# Tuning a minibinder against 6,7-dimethyl-8-ribityllumazine synthase

The target is 6,7-dimethyl-8-ribityllumazine synthase.

Target sequence: MQRIEATLLAHDLKFALVSTRWNHLIVDRLVEGAELAFVQHGGKTENLDHFLVPGSYEVPLVARRLAETGRYDAVVCLGAVIKGDTDHYDFVAGGAANGILNTSLHTGVPVAFGVLTTDTVEQALNRAGIKAGNKGGEAVLAMIETANLLKQIER

Starting binder: SVEEKIEKQAKAIVDIIKKHFLKDDDYEDIEMSYEIYKKDGKYKLKIVIKEKYAFSEFFFRLKP

In silico complex, binder last:
């Protein structure tokens, strides 16, 4: 019996990462975790493109354009909101952002948002590779497996 | 049937997302929801994961 399954092997995948300058000291740690997860599962660093944007309004617009290029197997967006942040709050609550990303679904390229929403910087760092794993890496791992699944069920 | 193929795809994707997000130490604080909807002849899947300190969303197009 031969079984065709989604894998966690990223050697044939090309991903785009989109991250914000807002809270960049934390968000850069999420990007590092995303890159580590991609490479640890066979991904090539030349196939992981990182796009740094100023803030929350730019993320869905850039993600849409990246999906529309046809160059990527997935787009992964990463951010962090610490209690008291005003401009970044729209990033997390983004109903309009979700509407823009729904438009990009016409390309068939999957898109993920992973956003830390913490009360303190320490809580965010603990979830960005210090103590409690790395949400950037977790998002990339999930997208490696789902992107591979989608490739196998295409005609 | 088309509906069976769409449901199979959605379940496979949801199971993968569950595996990666529902295995950590704070499983009881994690809420996951998803919806499959059809618009303009296309099937779409949205998955939302709410955690104590994080929020994740995943968007997929499903193909019949």
């Amino acid at each position: 019996m031969q079984r065709i399954e989604a894998t966690l092997l990223a050697h044939d995948l090309k991903f785009a990462l989109v991250s914000t300058r807002w809270n960049h000291l934390i968000v850069d740690r999420l990007v590092e975790g995303a890159e580590l997860a991609f490479v640890q599962h066979g991904g090539k660093t030349e196939n992981l493109d990182h796009f740094l944007v100023p803030g929350s309004y730019e993320v869905p617009l850039v993600a849409r354009r990246l999906a529309e290029t046809g160059r990527y197997d997935a787009v992964v967006c990463l951010g962090a909101v610490i209690k008291g942040d005003t401009d970044h709050y729209d990033f997390v609550a983004g109903g309009a952002a979700n509407g823009i990303l729904n438009t990009s679904l016409h390309t068939g390229v999957p898109v993920a948002f992973g956003v830390l929403t913490t009360d303190t910087v320490e809580q965010a760092l603990n979830r960005a590779g210090i103590k409690a794993g790395n949400k950037g890496g977790e998002a990339v791992l999930a997208m490696i497996e789902t992107a591979n699944l989608l490739k196998q069920i295409e005609r | 049937s088309v509906e069976e193929k769409i449901e199979k795809q959605a379940k496979a994707i949801v199971d993968i997302i569950k595996k990666h997000f529902l295995k950590d130490d704070d499983y009881e604080d994690i809420e996951m929801s998803y919806e499959i909807y059809k618009k303009d002849g296309k099937y779409k899947l949205k998955i939302v994961i709410k955690e104590k300190y994080a929020f994740s969303e995943f968007f997929f197009r499903l193909k019949p």

All structures here, and all verdicts on whether a change strengthens, weakens or preserves binding, are computed rather than measured.

## Step 1

Problem: A colleague thinks the F60I, R61N variant binds more poorly than the starting design. Do the predictions agree?

Solution: Yes, predicted binding is weaker. In the binder's third strand, Phe60 rests against the target's Pro110, Met143 and Thr146. Ile60 keeps Pro110 and reaches Leu150, but loses the other two. The binder's Arg61 lies along the target's Leu105 and Gly108 and hydrogen-bonds to the His106 backbone, whereas Asn61 retains only Gly108. The smaller side chains probably cover too little surface. The starting design remains the running best.

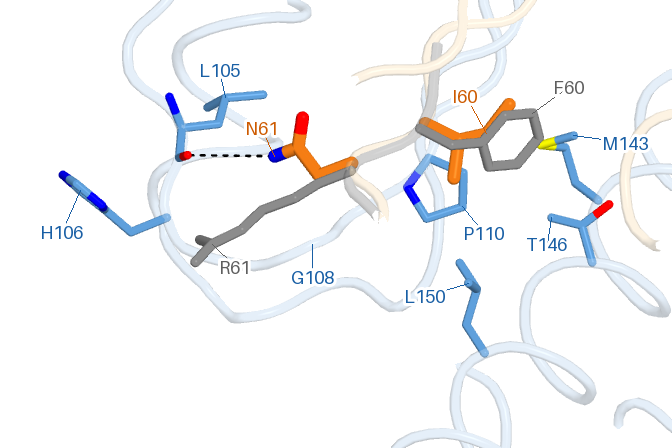
F60I and R61N near the target's Leu105, Pro110, Met143 and Thr146, with old side chains gray, new ones orange and target residues blue. Here and below, any dashes link polar atoms that lie close in one sampled model; a bond that most other predictions lack is treated as absent in the text.

## Step 2

Problem: If we introduce I16P and F55E, should we expect the binder to improve?

Solution: No, expect a steep decline, with no reliable placement on the target. The binder's Ile16 normally sits against the target's Glu145, Thr146 and Leu149. Proline removes a backbone hydrogen-bond donor and may distort this helix. Glu55 adds a charge where the binder's third strand pairs with the target's Val115. Either could be responsible, and both are dropped.

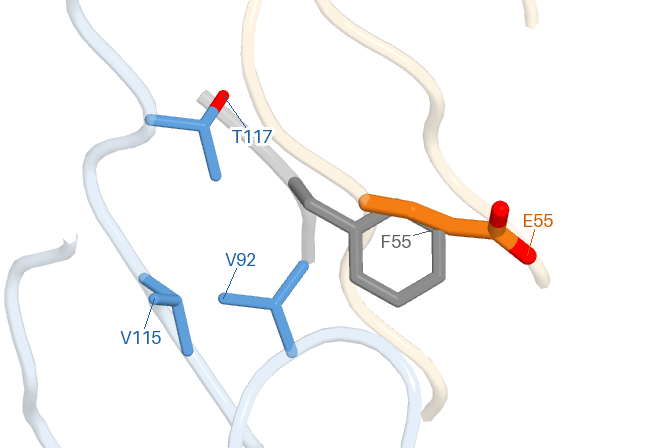
F55E, overlaid on the earlier design's pose, beside the target's Val92, Val115 and Thr117.

## Step 3

Problem: How would you summarise the binding consequence of K19M with Y37F?

Solution: Predicted binding is reduced. Lys19, on the binder's helix, forms a salt bridge with the target's Glu145, while neutral Met19 finds no lasting partner. Position 37, in the binder's first strand, has no consistent target contact as tyrosine or phenylalanine. The lost charge pair is the likelier cause, and neither change is kept.

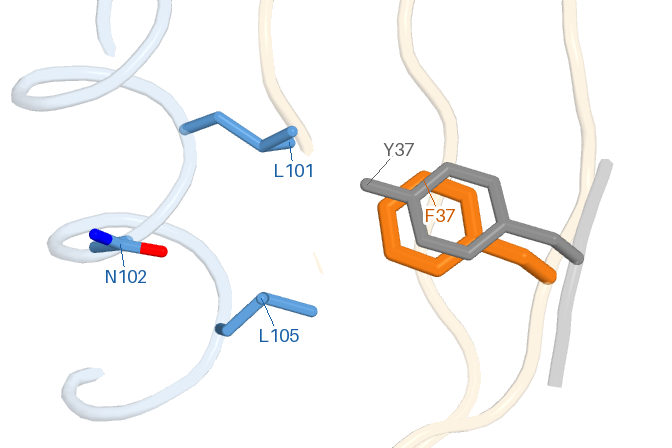
Y37F near the target's Leu101, Asn102 and Leu105.

## Step 4

Problem: How do A54L, E57F and K63H look for binding?

Solution: Unremarkable, with predicted binding about unchanged. Like alanine, the binder's Leu54 touches the target's Leu116 and Lys135 and bonds to Thr117 through its backbone. The binder's Phe57 preserves strand pairing with the target's Phe113 and adds side-chain contact. In the binder's tail, His63 hydrogen-bonds to the target's Glu154, which lysine only brushes. Losing the salt bridge from the binder's Glu51 to the target's Lys135 may offset these additions. The running best stands.

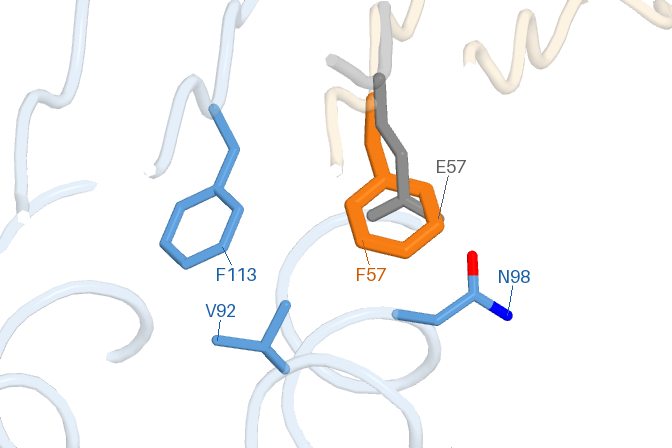
E57F beside the target's Val92, Asn98 and Phe113.

## Step 5

Problem: Suppose Q9L, K44Q and F55L are introduced. What happens to binding?

Solution: Probably little, according to the prediction. Leu9, on the binder's helix, meets the target's Ile153 just as glutamine does. In the second strand, Gln44 keeps lysine's contact with the target's Leu105 and adds hydrogen bonds to Ser104 and the Leu101 backbone. The binder's Leu55 still pairs with the target's Val115 and also touches Ala93. The extra contacts bring no evident benefit, so nothing carries forward.

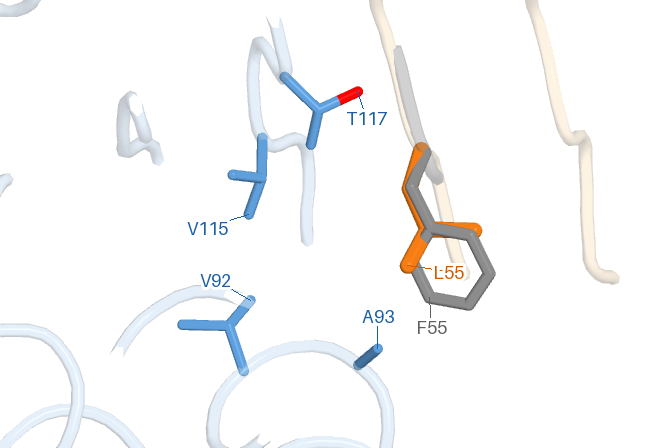
F55L among the target's Val92, Ala93, Val115 and Thr117.

## Step 6

Problem: Would E51Q with F55R be a gain or a loss for binding?

Solution: Neither, as modelled. Neutralising the binder's Glu51 removes its salt bridge with the target's Lys135, though the binder's Asp26 gains one with the target's Arg127. The binder's Arg55 reaches the target's Tyr89 and Ala93 while keeping the backbone bond to Val115. Because strand pairing uses main-chain atoms, it can survive quite different side chains. The running best is unchanged.

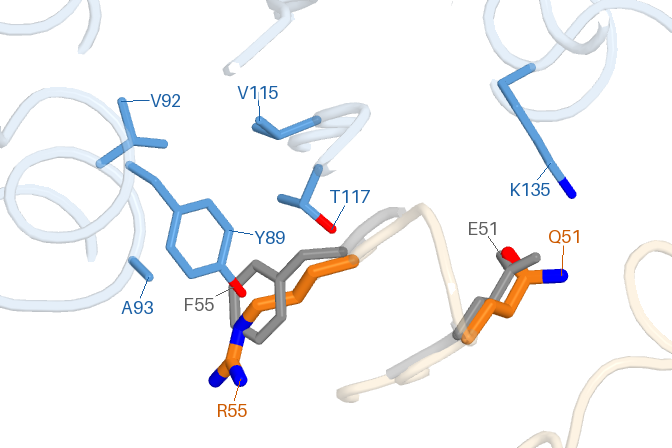
F55R and E51Q with the target's Tyr89, Ala93, Val115 and Lys135.

## Step 7

Problem: Is my colleague right to expect the F60K, K63W variant to bind more poorly than the running best?

Solution: Yes, predicted binding is far weaker, and the complex cannot be modelled with confidence. Lysine replaces the binder's Phe60 in the largely nonpolar patch formed by the target's Pro110, Met143 and Thr146, where burying a charge would be costly. That seems more damaging than replacing the binder's Lys63, which only grazes the target's Glu154, although the two are not separated. Both are discarded.

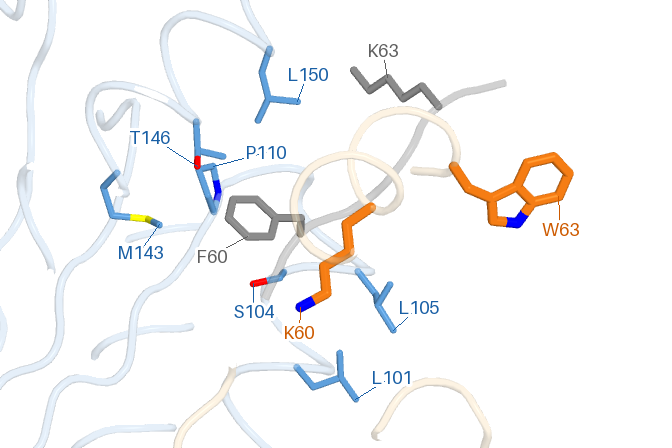
F60K and K63W with the target's Leu105, Pro110, Met143, Thr146 and Leu150.

## Step 8

Problem: Should we expect Y53F and R61Y to improve the binder?

Solution: No, expect no meaningful change. In the loop before the binder's third strand, Phe53 loses tyrosine's hydrogen bond to the target's Gln123. It still lies against Thr118, Gln123 and Arg127 and pairs with the Thr117 backbone, suggesting that the ring matters more than the hydroxyl. The binder's Tyr61 covers much the same ground as arginine, bonding to the backbone of the target's Leu105 and His106. Neither is adopted.

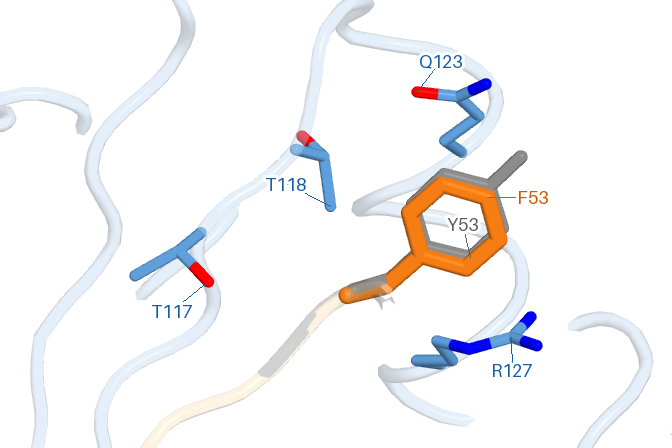
Y53F beside the target's Thr117, Thr118, Gln123 and Arg127.

## Step 9

Problem: What, in brief, do F21I and R61F do to binding?

Solution: Predicted binding is essentially unaltered. On the binder's helix, Ile21 keeps phenylalanine's contact with the target's Glu138 and adds a backbone hydrogen bond to Lys135. The binder's Phe61 gives up arginine's bond to the target's His106 but still covers Leu105 and Gly108. Alongside Asn61 and Tyr61, this suggests that reach matters more here than charge. The running best stays.

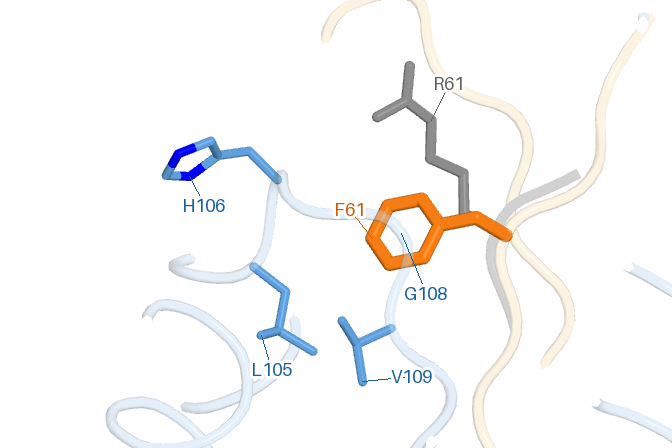
R61F beside the target's Leu105, His106, Gly108 and Val109.

## Step 10

Problem: What is the outlook for K52R, F55Q and E57D?

Solution: Poor, as predicted binding deteriorates. The binder's loop residue 52 only skims the target's Thr117, whether lysine or arginine. The binder's Gln55 and Asp57 keep their backbone bonds to the target's Val115 and Phe113. Gln55 also touches the target's Val92, and Asp57 hydrogen-bonds to its Asn98. These contacts do not explain the decline, though aspartate's low preference for strands might contribute. The changes are set aside.

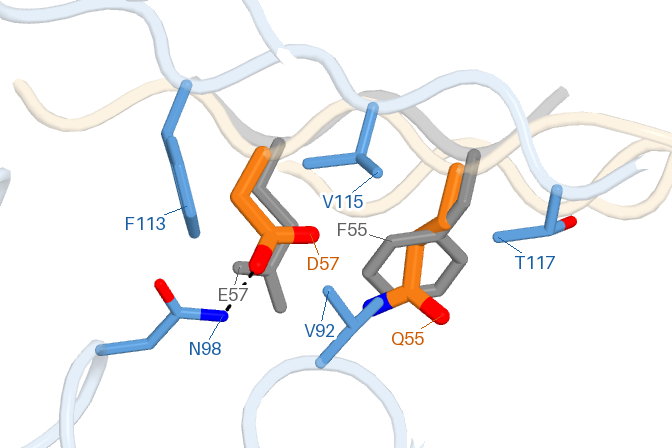
F55Q and E57D with the target's Val92, Asn98, Phe113 and Val115.

## Step 11

Problem: Suppose the binder carries D24Q and K46R. How does binding respond?

Solution: Little change is predicted. The binder's loop residue Asp24 has no regular target partner, whereas Gln24 hydrogen-bonds to the target's Lys135 and Glu138. Position 46, in the binder's second strand, makes no lasting contact in either form. Exposed hydrogen bonds compete with water, which may be why the new ones add so little. The running best is retained.

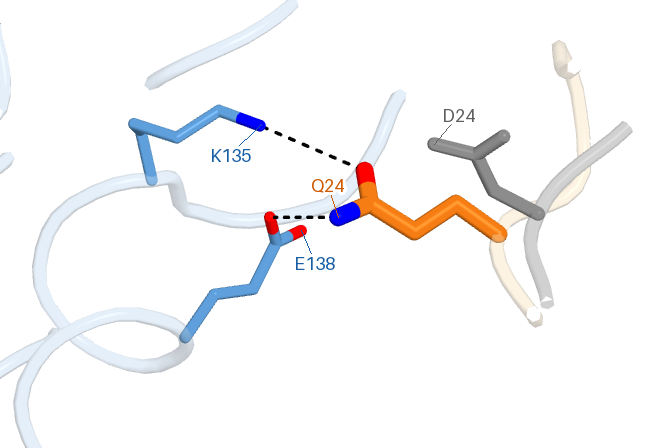
D24Q beside the target's Lys135 and Glu138.

## Step 12

Problem: Are S56Y, R61L and K63Y together a gain or a loss?

Solution: Neither, in the prediction. The binder's Tyr56 presses against the target's Gly114 and Lys135, where serine only brushes Phe113 and Gly114. The binder's Leu61 trades the target's Leu105 and His106 for Thr107, and its Tyr63 hydrogen-bonds to the target's Glu154. Meanwhile, the binder's Ala54 loses its bond to the target's Thr117, and Phe60 loses the target's Met143. Gains and losses may cancel, and none of these changes is kept.

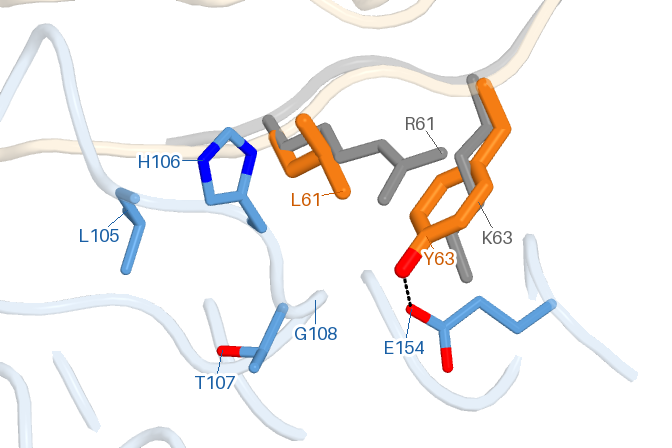
R61L and K63Y with the target's Leu105, Thr107, Gly108 and Glu154.

## Step 13

Problem: My colleague suspects that Y53R, F58Q and F59E weaken binding. What is your opinion?

Solution: The prediction supports your colleague: binding is far weaker, with no dependable bound arrangement. The binder loses the Tyr53 ring beside the target's Gln123, the Phe58 ring against the target's Ala112 and Met143, and the Phe59 ring against its Leu101. Polar or charged replacements probably suit those last, nonpolar surfaces badly, but no single change can be blamed. All are rejected.

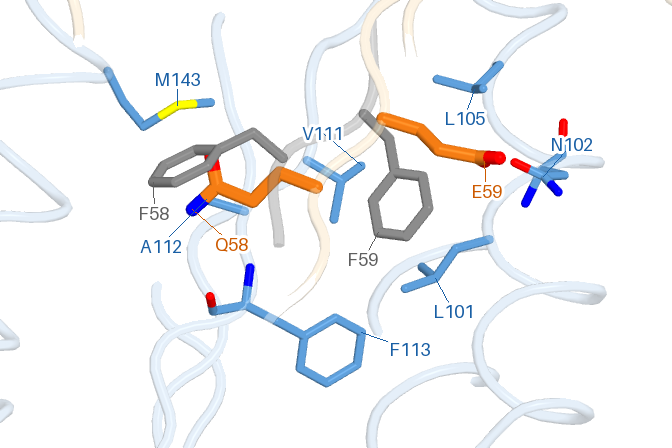
F58Q and F59E, overlaid on the earlier design's pose, near the target's Leu101, Val111, Ala112 and Met143.

## Step 14

Problem: If we introduce Q9M, K44M and F60Y, should we expect the binder to improve?

Solution: Yes, improvement is expected. The binder's Met9 keeps contact with the target's Ile153, and its Met44 adds the target's Ser104 to Leu105. The binder's Tyr60 retains the target's Pro110, Met143 and Thr146, reaches Leu150 and hydrogen-bonds to Thr146. Nearby, the binder's Ile13 now meets the target's Thr146 and Leu150, and Phe58 meets the target's Ala142.

Tyrosine plausibly suits a nonpolar patch containing a threonine hydroxyl, although the methionines may share the credit. This variant becomes the running best.

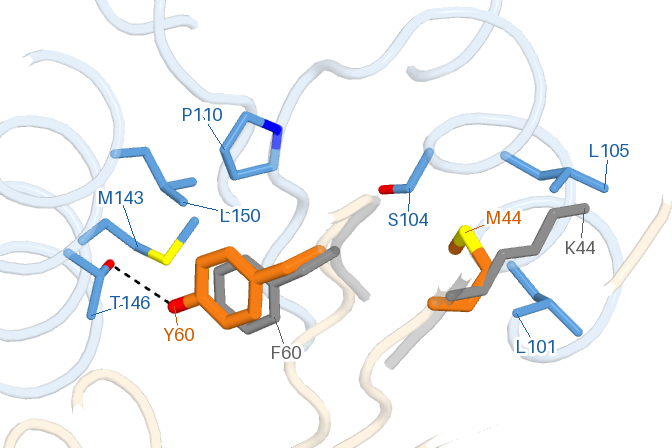
F60Y and K44M with the target's Ser104, Leu105, Pro110, Thr146 and Leu150.

## Step 15

Problem: How would you sum up the effect of I13H with Y53S?

Solution: Predicted binding is greatly reduced. On the binder's helix, His13 keeps isoleucine's contact with the target's Leu150 but loses Thr146. The binder's Ser53 still pairs with the target's Thr117 and hydrogen-bonds to Arg127, but cannot replace the ring's broad contact with Thr118, Gln123 and Arg127. The binder's Met9, Ile16 and Phe58 also shed contacts, suggesting a wider loosening. The step 14 design stays.

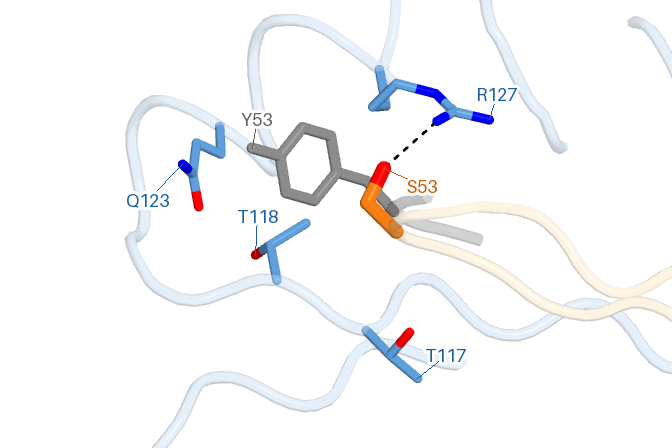
Y53S beside the target's Thr117, Thr118, Gln123 and Arg127.

## Step 16

Problem: How does the combination I13Y, H20Q and A54Q look?

Solution: Very poor, with predicted binding falling sharply and no trustworthy model of the complex. Tyrosine may crowd the space the binder's Ile13 fills beside the target's Thr146 and Leu150. The binder's His20 touches the target's Leu8, Leu141 and Ala142 and hydrogen-bonds to Glu145, a fit glutamine may not reproduce. Size alone is a doubtful explanation at binder position 54, beside the target's Leu116, since leucine is tolerated there in step 4. Nothing is kept.

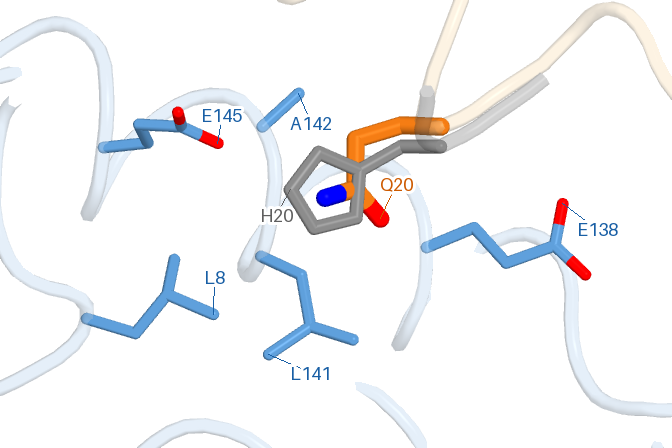
H20Q among the target's Leu8, Leu141, Ala142 and Glu145.

## Step 17

Problem: Suppose we make M9F, S56G and L62A. What becomes of binding?

Solution: It is predicted to weaken greatly, leaving the binder's position uncertain. The binder's Met9 touches the target's Ile153, while Ser56 and Leu62 only graze the target, near Gly114 and Leu150 respectively. Such modest contacts hardly explain the drop. Glycine may destabilise the strand, alanine may leave a cavity, or phenylalanine may fit badly. The running best holds.

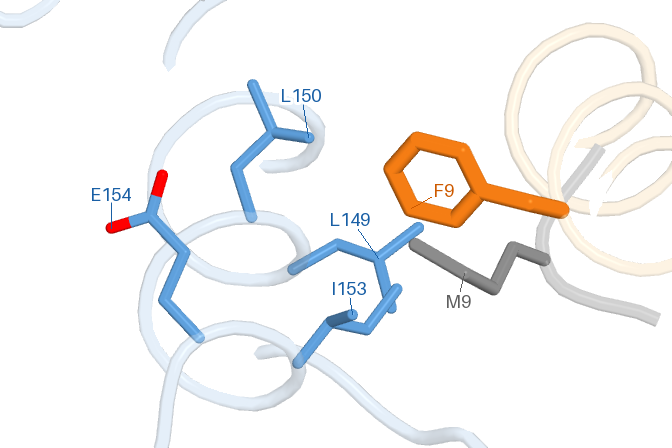
M9F near the target's Leu149, Leu150, Ile153 and Glu154.

## Step 18

Problem: Would I13N, F55I and K63Y be a gain or a loss?

Solution: A large predicted loss. The binder's Asn13 scarcely reaches the target's Thr146 and Leu149, giving up isoleucine's close fit against Thr146 and Leu150. The binder's Ile16 and Tyr60 also lose, respectively, a contact and a hydrogen bond with the target's Thr146. Its Ile55 still pairs with the target's Val115, exchanging Val92 for Thr117, and Tyr63 only skims the target. Since Tyr63 and several residues at 55 are tolerated earlier, Asn13 is the leading suspect. The variant is dropped.

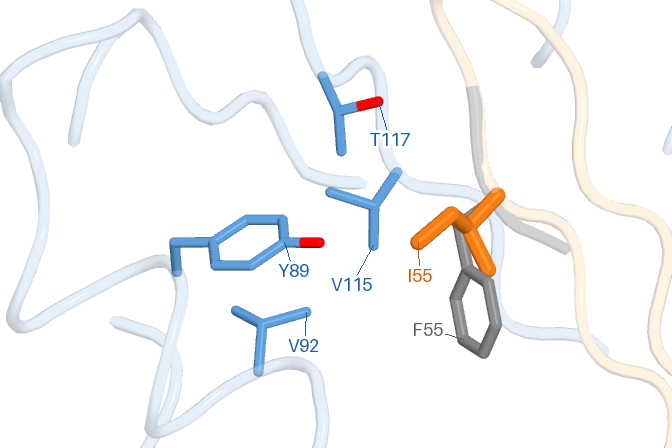
F55I among the target's Tyr89, Val92, Val115 and Thr117.

## Step 19

Problem: A colleague expects the D40E, S56V variant to bind more poorly than the running best. Is that so?

Solution: No, it is predicted to bind more strongly. In a binder loop, the longer Glu40 rests against the target's Leu105, which aspartate only brushes, and hydrogen-bonds to His106. The binder's Lys39 gains a hydrogen bond to the target's Asn102. The binder's Val56 sits more closely against the target's Gly114 than serine does, and valine generally favors strands. Either change or both may account for the gain, and both carry forward.

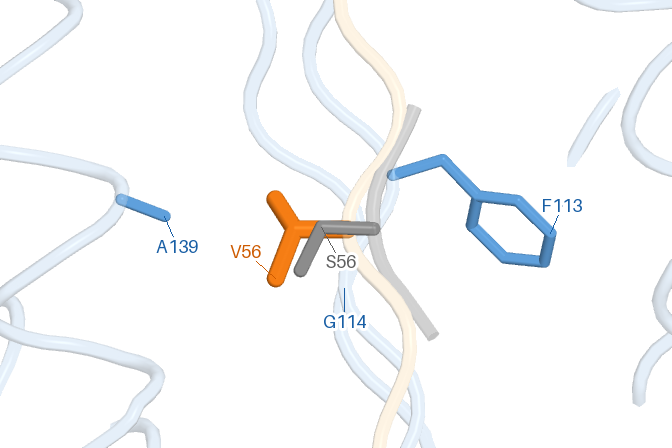
S56V beside the target's Phe113, Gly114 and Ala139.

## The resulting design

The step 19 design is the best overall, carrying Q9M, D40E, K44M, S56V and F60Y. Its interface is modelled with confidence, and its predicted binding is far better than the starting design's.

Final binder: SVEEKIEKMAKAIVDIIKKHFLKDDDYEDIEMSYEIYKKEGKYMLKIVIKEKYAFVEFFYRLKP

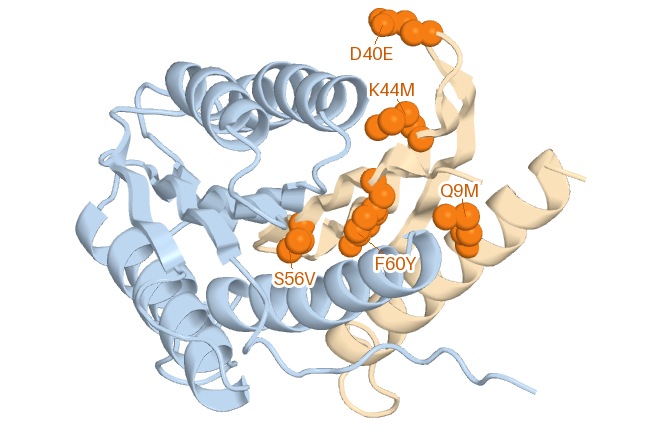
The whole final complex, with the target pale blue, the binder pale orange and side chains that differ from the start as orange spheres.

## What this target wants

The predictions favor a binder strand that pairs with the target's Val111, Phe113, Val115 and Thr117 through the backbone of binder residues 59, 57, 55 and 53. They favor aromatic rings at binder positions 53, 58, 59 and 60, with tyrosine at 60 able to hydrogen-bond to the target's Thr146. Position 56 appears to suit valine, and 61 a large side chain. Positions 55 and 63 accept more variety.

Against the target's helix from Glu138 to Ile153, the favored binder has nonpolar Met9, Ile13 and Ile16, with Lys19 and His20 engaging the target's Glu145. The binder's Glu40 and Met44 cover the area around the target's Leu105.

Although every change is tested in combination, the predictions argue against charges at binder positions 59 and 60, polar or bulky replacements for Ile13, losing the ring at 53 or the charge at 19, and putting proline in the helix or glycine in the pairing strand. Extra hydrogen bonds at the edge of the interface often bring no predicted gain.